# Tuning a helical minibinder against a Leifsonia DUF5659 protein

The starting design was a 76-residue minibinder that laid two helices against a DUF5659 domain-containing protein from Leifsonia sp. 71-9.

Target sequence: MTRQEALDIMQNEDLEQFAFFGLPYHPNRVLIYKRGAQWIVENTDERAAPGATRTFVSEEGALDLFVERLRLSAVE

Starting binder: MEERRRELTEEDRKFERRLQRLRDKMKRMLDEILDLLAAGTPRSLKLAAELVEQYEEILRRYEELRRAYEEYKRRR

Backbone model:
């Protein structure tokens, strides 16, 4: 999805509280950031330990997974 | 007769305007953060991290205001 679509979804569904945009690791967040040429999407647990790491060559591919994971976090 | 029910009071509109201003600011900040991440230089990543800290403070204010509005709605 495009950046504007992702940002609109985050606002309309109140997902911002589950997101974090870089380092250092915060607990219980879905993270998106860039390392070199790769976009990274991963989750942190209650100890801020990262897991479920996926990499993407494009921002749009990363945003697809990022929003999917944010929605999963909000189901509760 | 048309009932001009103001389902929203002046206080409701005041809350909604404040919330909308914060949402607009947050969206602009996230767009800039993502631009800085996409650029991917050491300098742009440092600036992104600084902007993320500011964004998190605005998000906290937004969440506080949103909770205050929900409390107000329960009591009116």

Along binder helix 1, L30, L34, L37 and A38 covered a largely hydrophobic surface formed by target L7, F21 and W39. Beside them, binder K27 paired with target D8, and binder D31 and D35 with target R3. Helix 2 set V52 against target F20 and F21, while its E56 and R66 formed salt bridges to target R29 and D14, respectively.

All structures and binding changes here were computed, not measured, and reflect how a model judged each variant's interface.

## 1. E56D and Y62L

E56D with Y62L came out far behind the starting design in the prediction. On helix 2, the shorter D56 stayed against target F20 but exchanged the salt bridge to target R29 for a hydrogen bond to target H26. Binder L62 lost the tyrosine's faint contact with target D14, and helix 1 rearranged its contacts around target Q11. Either mutation could have been responsible.

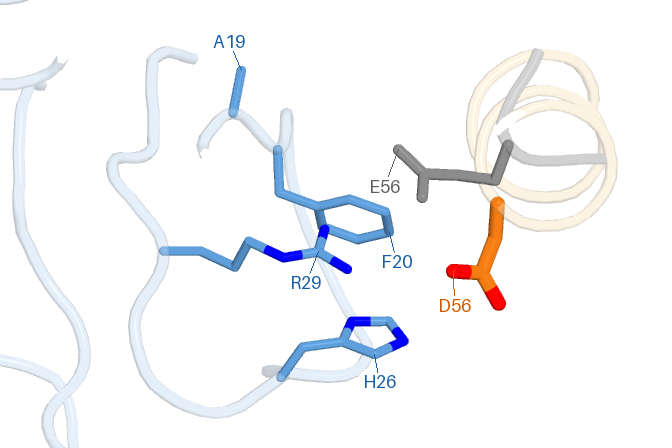
E56D near target F20, H26 and R29, with the old side chain gray, the new one orange and target residues blue. In every panel, a dashed line is a polar contact in that particular model; a bond that most other predictions lack is treated as absent in the text.

## 2. I33N

The prediction put I33N far behind the running best, still the starting design. Both side chains only grazed target F21, so direct contact explained little. Elsewhere, binder R23 lost its hydrogen bond to target Q11, and binder L59 left target E16. A polar residue here may have disturbed how helix 1 was seated.

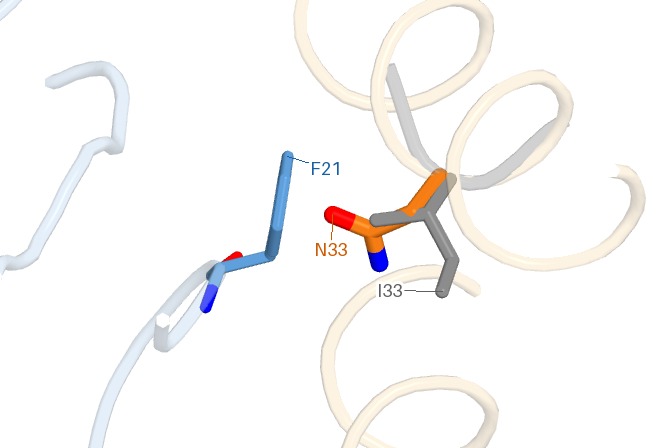
I33N beside target F21.

## 3. D31N

D31N finished about level with the running best and was not kept. This helix 1 position retained its backbone hydrogen bond with target R3, and the salt bridge became a neutral hydrogen bond. The charge seemed dispensable, perhaps because binder D35 still paired with that arginine.

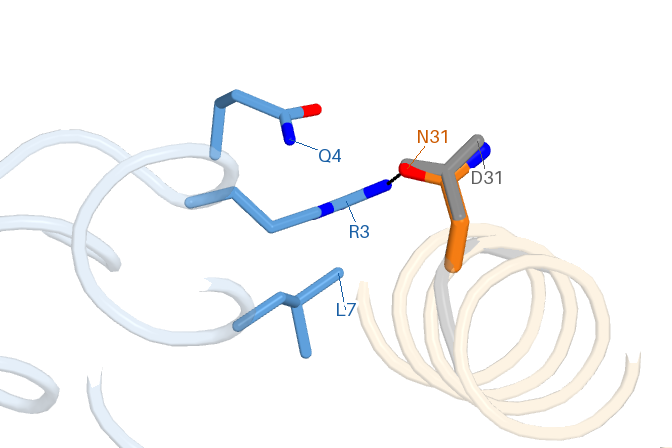
D31N with target R3, Q4 and L7.

## 4. K27S and D35S

Together, K27S and D35S fell far behind in the prediction. Binder K27 had stretched across target L7 and Q11 and paired with target D8, whereas serine scarcely reached L7. Farther along helix 1, S35 held target R3 by a hydrogen bond in place of a salt bridge, and binder L34 came off target F21. This variant alone could not apportion the loss.

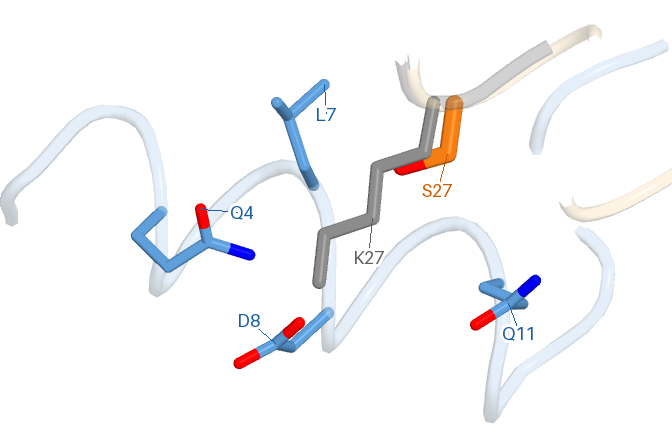
K27S facing target L7, D8 and Q11.

## 5. L30Y and E56P

The variant carrying L30Y and E56P trailed by a wide predicted margin. Binder Y30 kept target L7 and F21, added target M10, A19 and F66, and hydrogen-bonded to the backbone of target F20. However, binder L34 and L37 lost target F21 and W39, respectively, and P56 gave up the bridge to target R29. The tyrosine may have wedged helix 1 away, the proline may have distorted helix 2, or both.

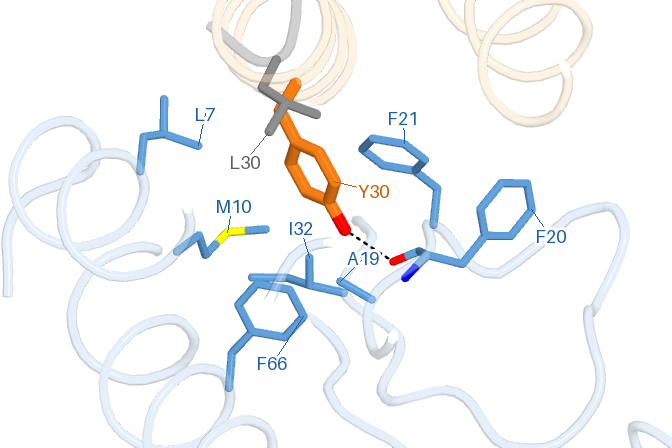
L30Y among target L7, M10, A19, F20, F21 and F66.

## 6. L34Q and A38L

L34Q plus A38L came out far behind in the prediction. The binder could not be placed reliably, leaving its new contacts unknown. Binder L34 had rested against target R3, F21 and W39, with binder A38 also against W39. Burying a polar amide or crowding the tryptophan could each have been costly.

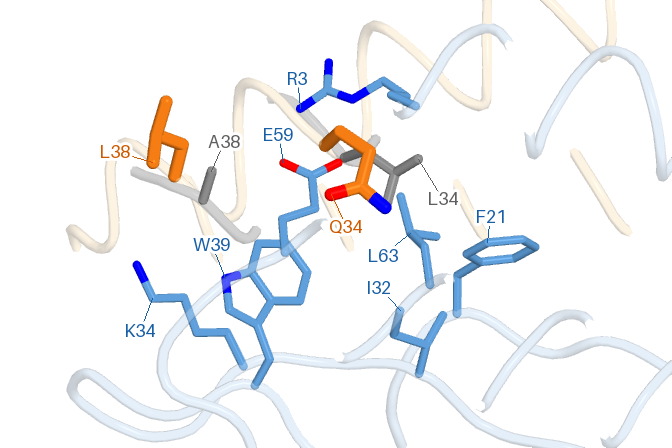
L34Q and A38L laid onto the earlier design's pose, near target R3, F21, K34 and W39.

## 7. L34I and R66G

With L34I and R66G, the design landed behind the running best. Binder I34 preserved the leucine's contacts and also reached target E59, while G66 lost the salt bridge to target D14. That loss, or glycine's tendency to loosen a helix, was a plausible cause, though a cost from the branched isoleucine could not be excluded.

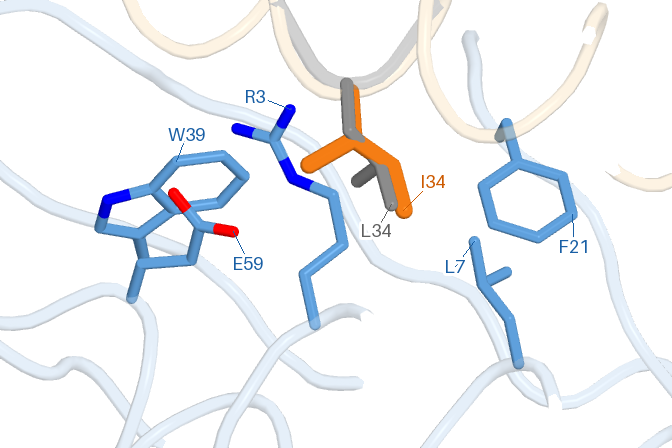
L34I with target R3, F21, W39 and E59.

## 8. K27S

On its own, K27S came out far behind in the prediction. The bridge to target D8 and most of the contact along target L7 and Q11 disappeared again, as did the contact between binder L34 and target F21. A large drop therefore did not require D35S. Lysine probably served through both its charged tip and its long aliphatic stem.

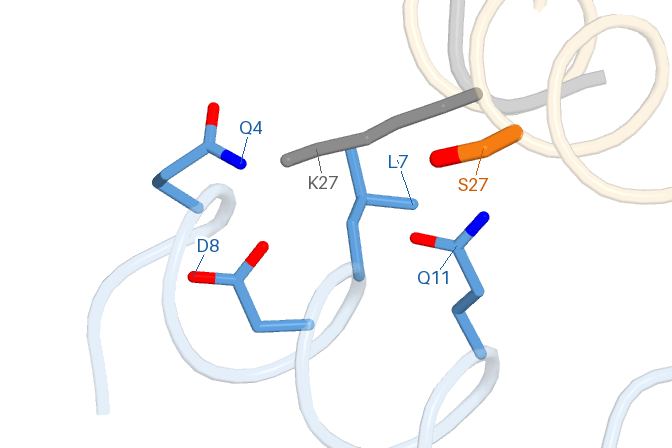
K27S alongside target Q4, L7, D8 and Q11.

## 9. E56Q

E56Q left the prediction essentially unchanged and was not carried forward. Glutamine lay against target F20 as glutamate had, without the salt bridge to target R29. Length and helix compatibility may have mattered more than charge, a reading consistent with the aspartate and proline variants, although each carried another mutation.

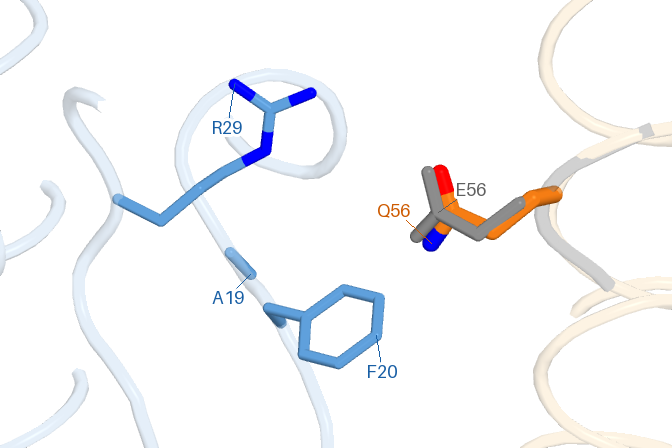
E56Q next to target A19, F20 and R29.

## 10. V52L

V52L dropped the design far behind in the prediction. Leucine met target F20 and F21 just as valine had, so the contacts offered no explanation. Possibly the space between helix 2 and these rings fitted only the smaller residue well.

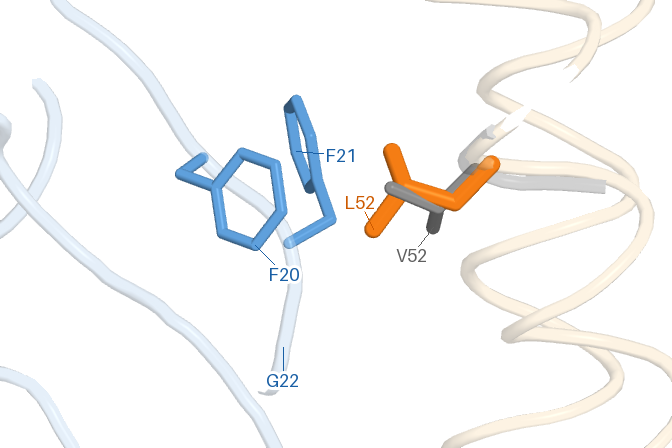
V52L against target F20, F21 and G22.

## 11. L34W

L34W ended up far behind the running best. The indole kept target R3, F21 and W39, reached target I32, E59 and L63, and hydrogen-bonded to that glutamate. Meanwhile, binder A38 lost contact with target W39. The bulky ring may have gained its extra partners at the expense of the neighboring helical turn's fit.

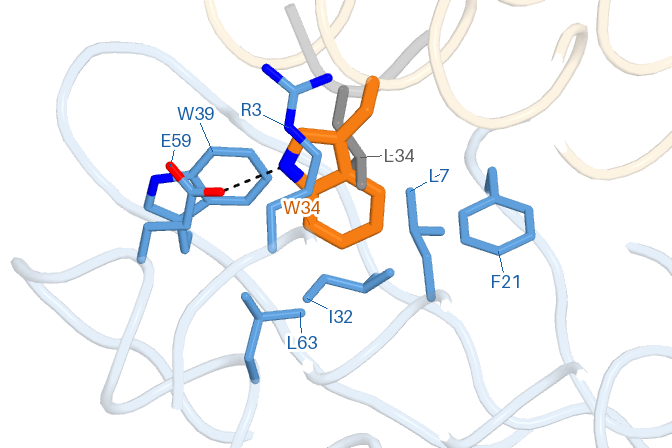
L34W surrounded by target R3, F21, I32, W39, E59 and L63.

## 12. Q20R and L30A

Q20R with L30A came out ahead in the prediction and became the running best, so both mutations were carried forward. Binder position 20 had no persistent target contact before or after. Binder A30 kept target F21 but released target L7. Binder D24 gained a hydrogen bond to target Q11 as binder K27 left it, and on helix 2, Y55 settled against target F21 and L59 against target Q17. The smaller alanine may have let the helices seat better, but neither mutation was tested alone.

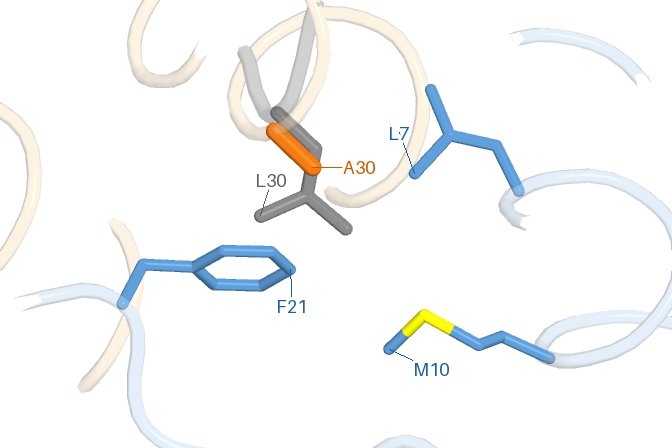
L30A near target L7, M10 and F21.

## 13. Y55R

Y55R roughly tied with the new running best and was not adopted. Arginine maintained the contact from helix 2 to target F21, presumably through its stem or flat guanidinium group. Binder R23 lost its hydrogen bond to the backbone of target Q11 and its bridge to target E16, with no evident net cost.

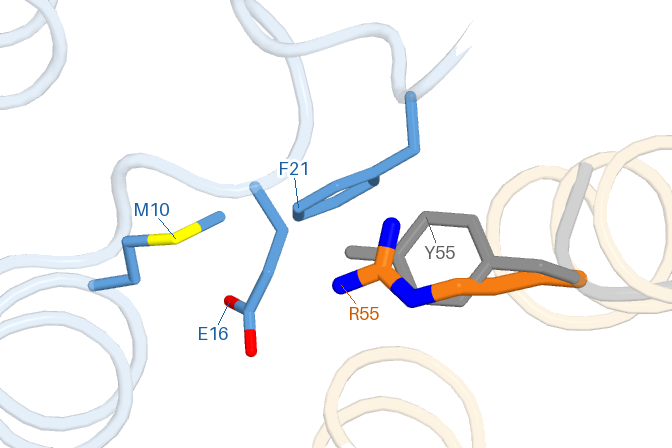
Y55R with target M10, E16 and F21.

## 14. E63S

The prediction hardly moved for E63S, and the running best stood. Binder E63 had only brushed target Q17, and serine made no lasting contact, suggesting that this helix 2 position was peripheral.

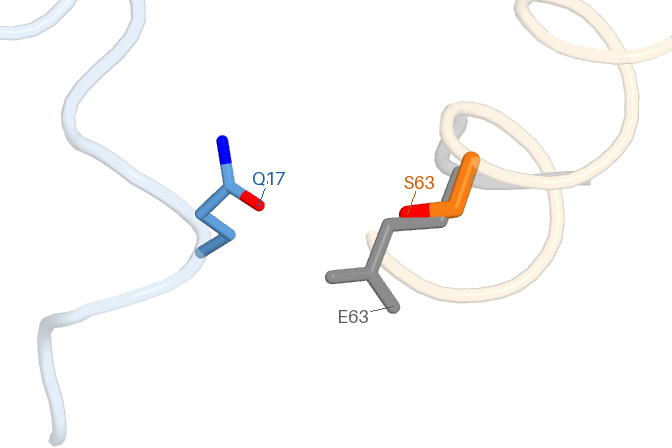
E63S near target Q17.

## 15. D24S and L59H

D24S and L59H together came out about even, and neither was retained. Binder S24 lost the hydrogen bond to target Q11, while H59 lay against target E16 and Q17 like the leucine before it. Binder K27 regained target Q11 and binder A30 reached target L7, but binder Y62 lost a hydrogen bond to target D14. These shifts may have offset one another.

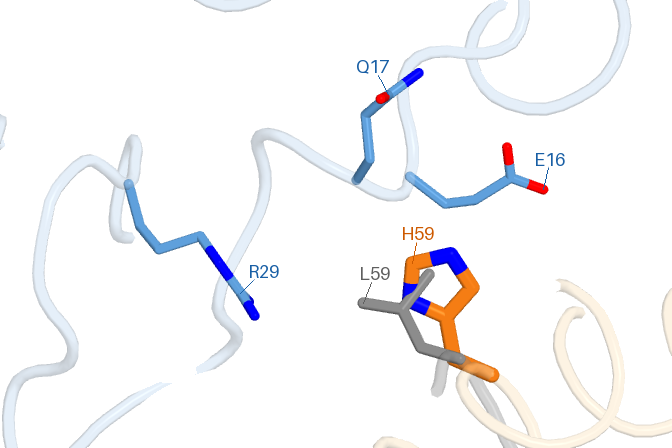
L59H beside target E16, Q17 and R29.

## 16. Y55L

Y55L fell far behind the running best in the prediction. No dependable binding arrangement emerged, so the leucine's contacts could not be read. Since tyrosine and arginine had both reached target F21, this position may have needed a long side chain with a flat end.

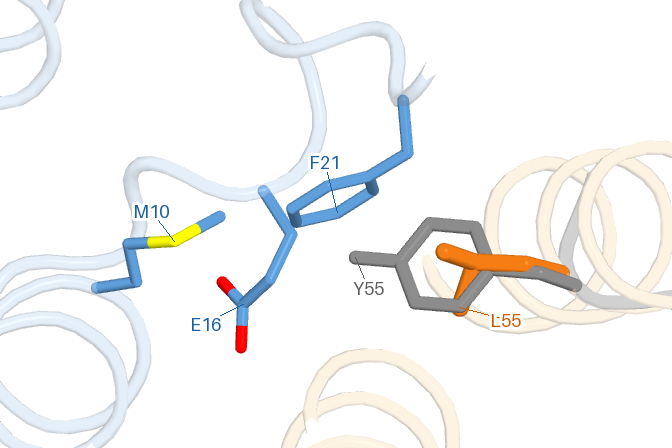
Y55L laid onto the earlier design's pose, with target M10, E16 and F21.

## 17. R23K

R23K moved ahead in the prediction and was carried forward in the running best. Like arginine at this helix 1 position, lysine lay along target Q11, hydrogen-bonded to its backbone and bridged target D14 and E16. It also made close side-chain contact with E16. Its more compact charged end may have fitted this acidic corner better.

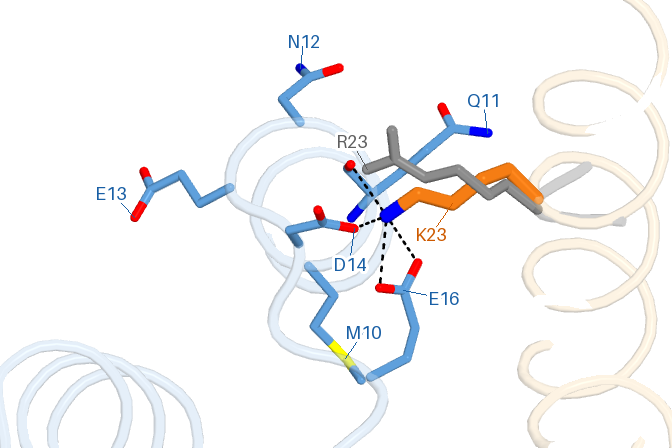
R23K among target Q11, N12, E13, D14 and E16.

## 18. A38D and Y55R

Combining A38D with Y55R put the design behind in the prediction. Binder D38 kept the alanine's contacts and added a salt bridge to target K34, but also sat near the negative charge of target E59. Binder R55 still met target F21. Because Y55R had been neutral earlier, repulsion at D38 was the likelier cause, although that earlier test preceded R23K.

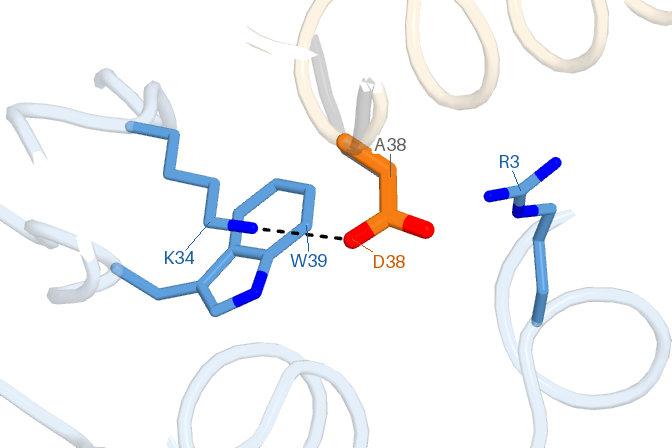
A38D beside target R3, K34 and W39.

## The final design

The best design overall came from variant 17. It carried Q20R, R23K and L30A and came out ahead of the start, with a confidently predicted interface.

Final binder: MEERRRELTEEDRKFERRLRRLKDKMKRMADEILDLLAAGTPRSLKLAAELVEQYEEILRRYEELRRAYEEYKRRR

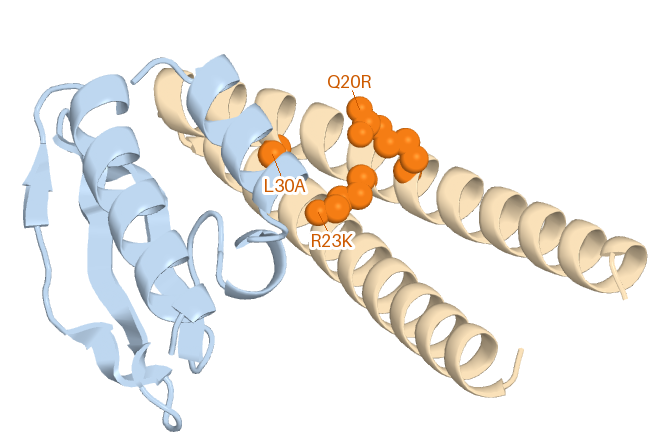
The whole final complex, with the target pale blue, the binder pale orange and side chains that differ from the start as orange spheres.

## What this target wants from a binder

The predictions favored a closely fitted hydrophobic center over target F20, F21 and W39. Binder helix 1 supplied I33, L34, L37 and a small A38, with alanine at 30 favored when accompanied by Q20R. Helix 2 supplied a compact valine at 52 and a long side chain at 55, where tyrosine and arginine performed similarly in a direct comparison.

Around that center, the predictions favored lysine at binder 27, reaching over target L7 to D8, and at binder 23, facing target Q11, D14 and E16. Binder positions 31 and 35 offered polar partners to target R3. The acids at binder 31 and 56 could each become the matching amide with little predicted change.

The clearest things to avoid were shortening binder K27 to serine, placing asparagine at 33, enlarging L34 or V52, and putting leucine at 55. Proline at binder 56, glycine at 66 and aspartate at 38 were also suspect, though seen only in paired mutations. Extra contacts did not guarantee better predicted binding, and side chains that let both helices stay seated appeared to serve best.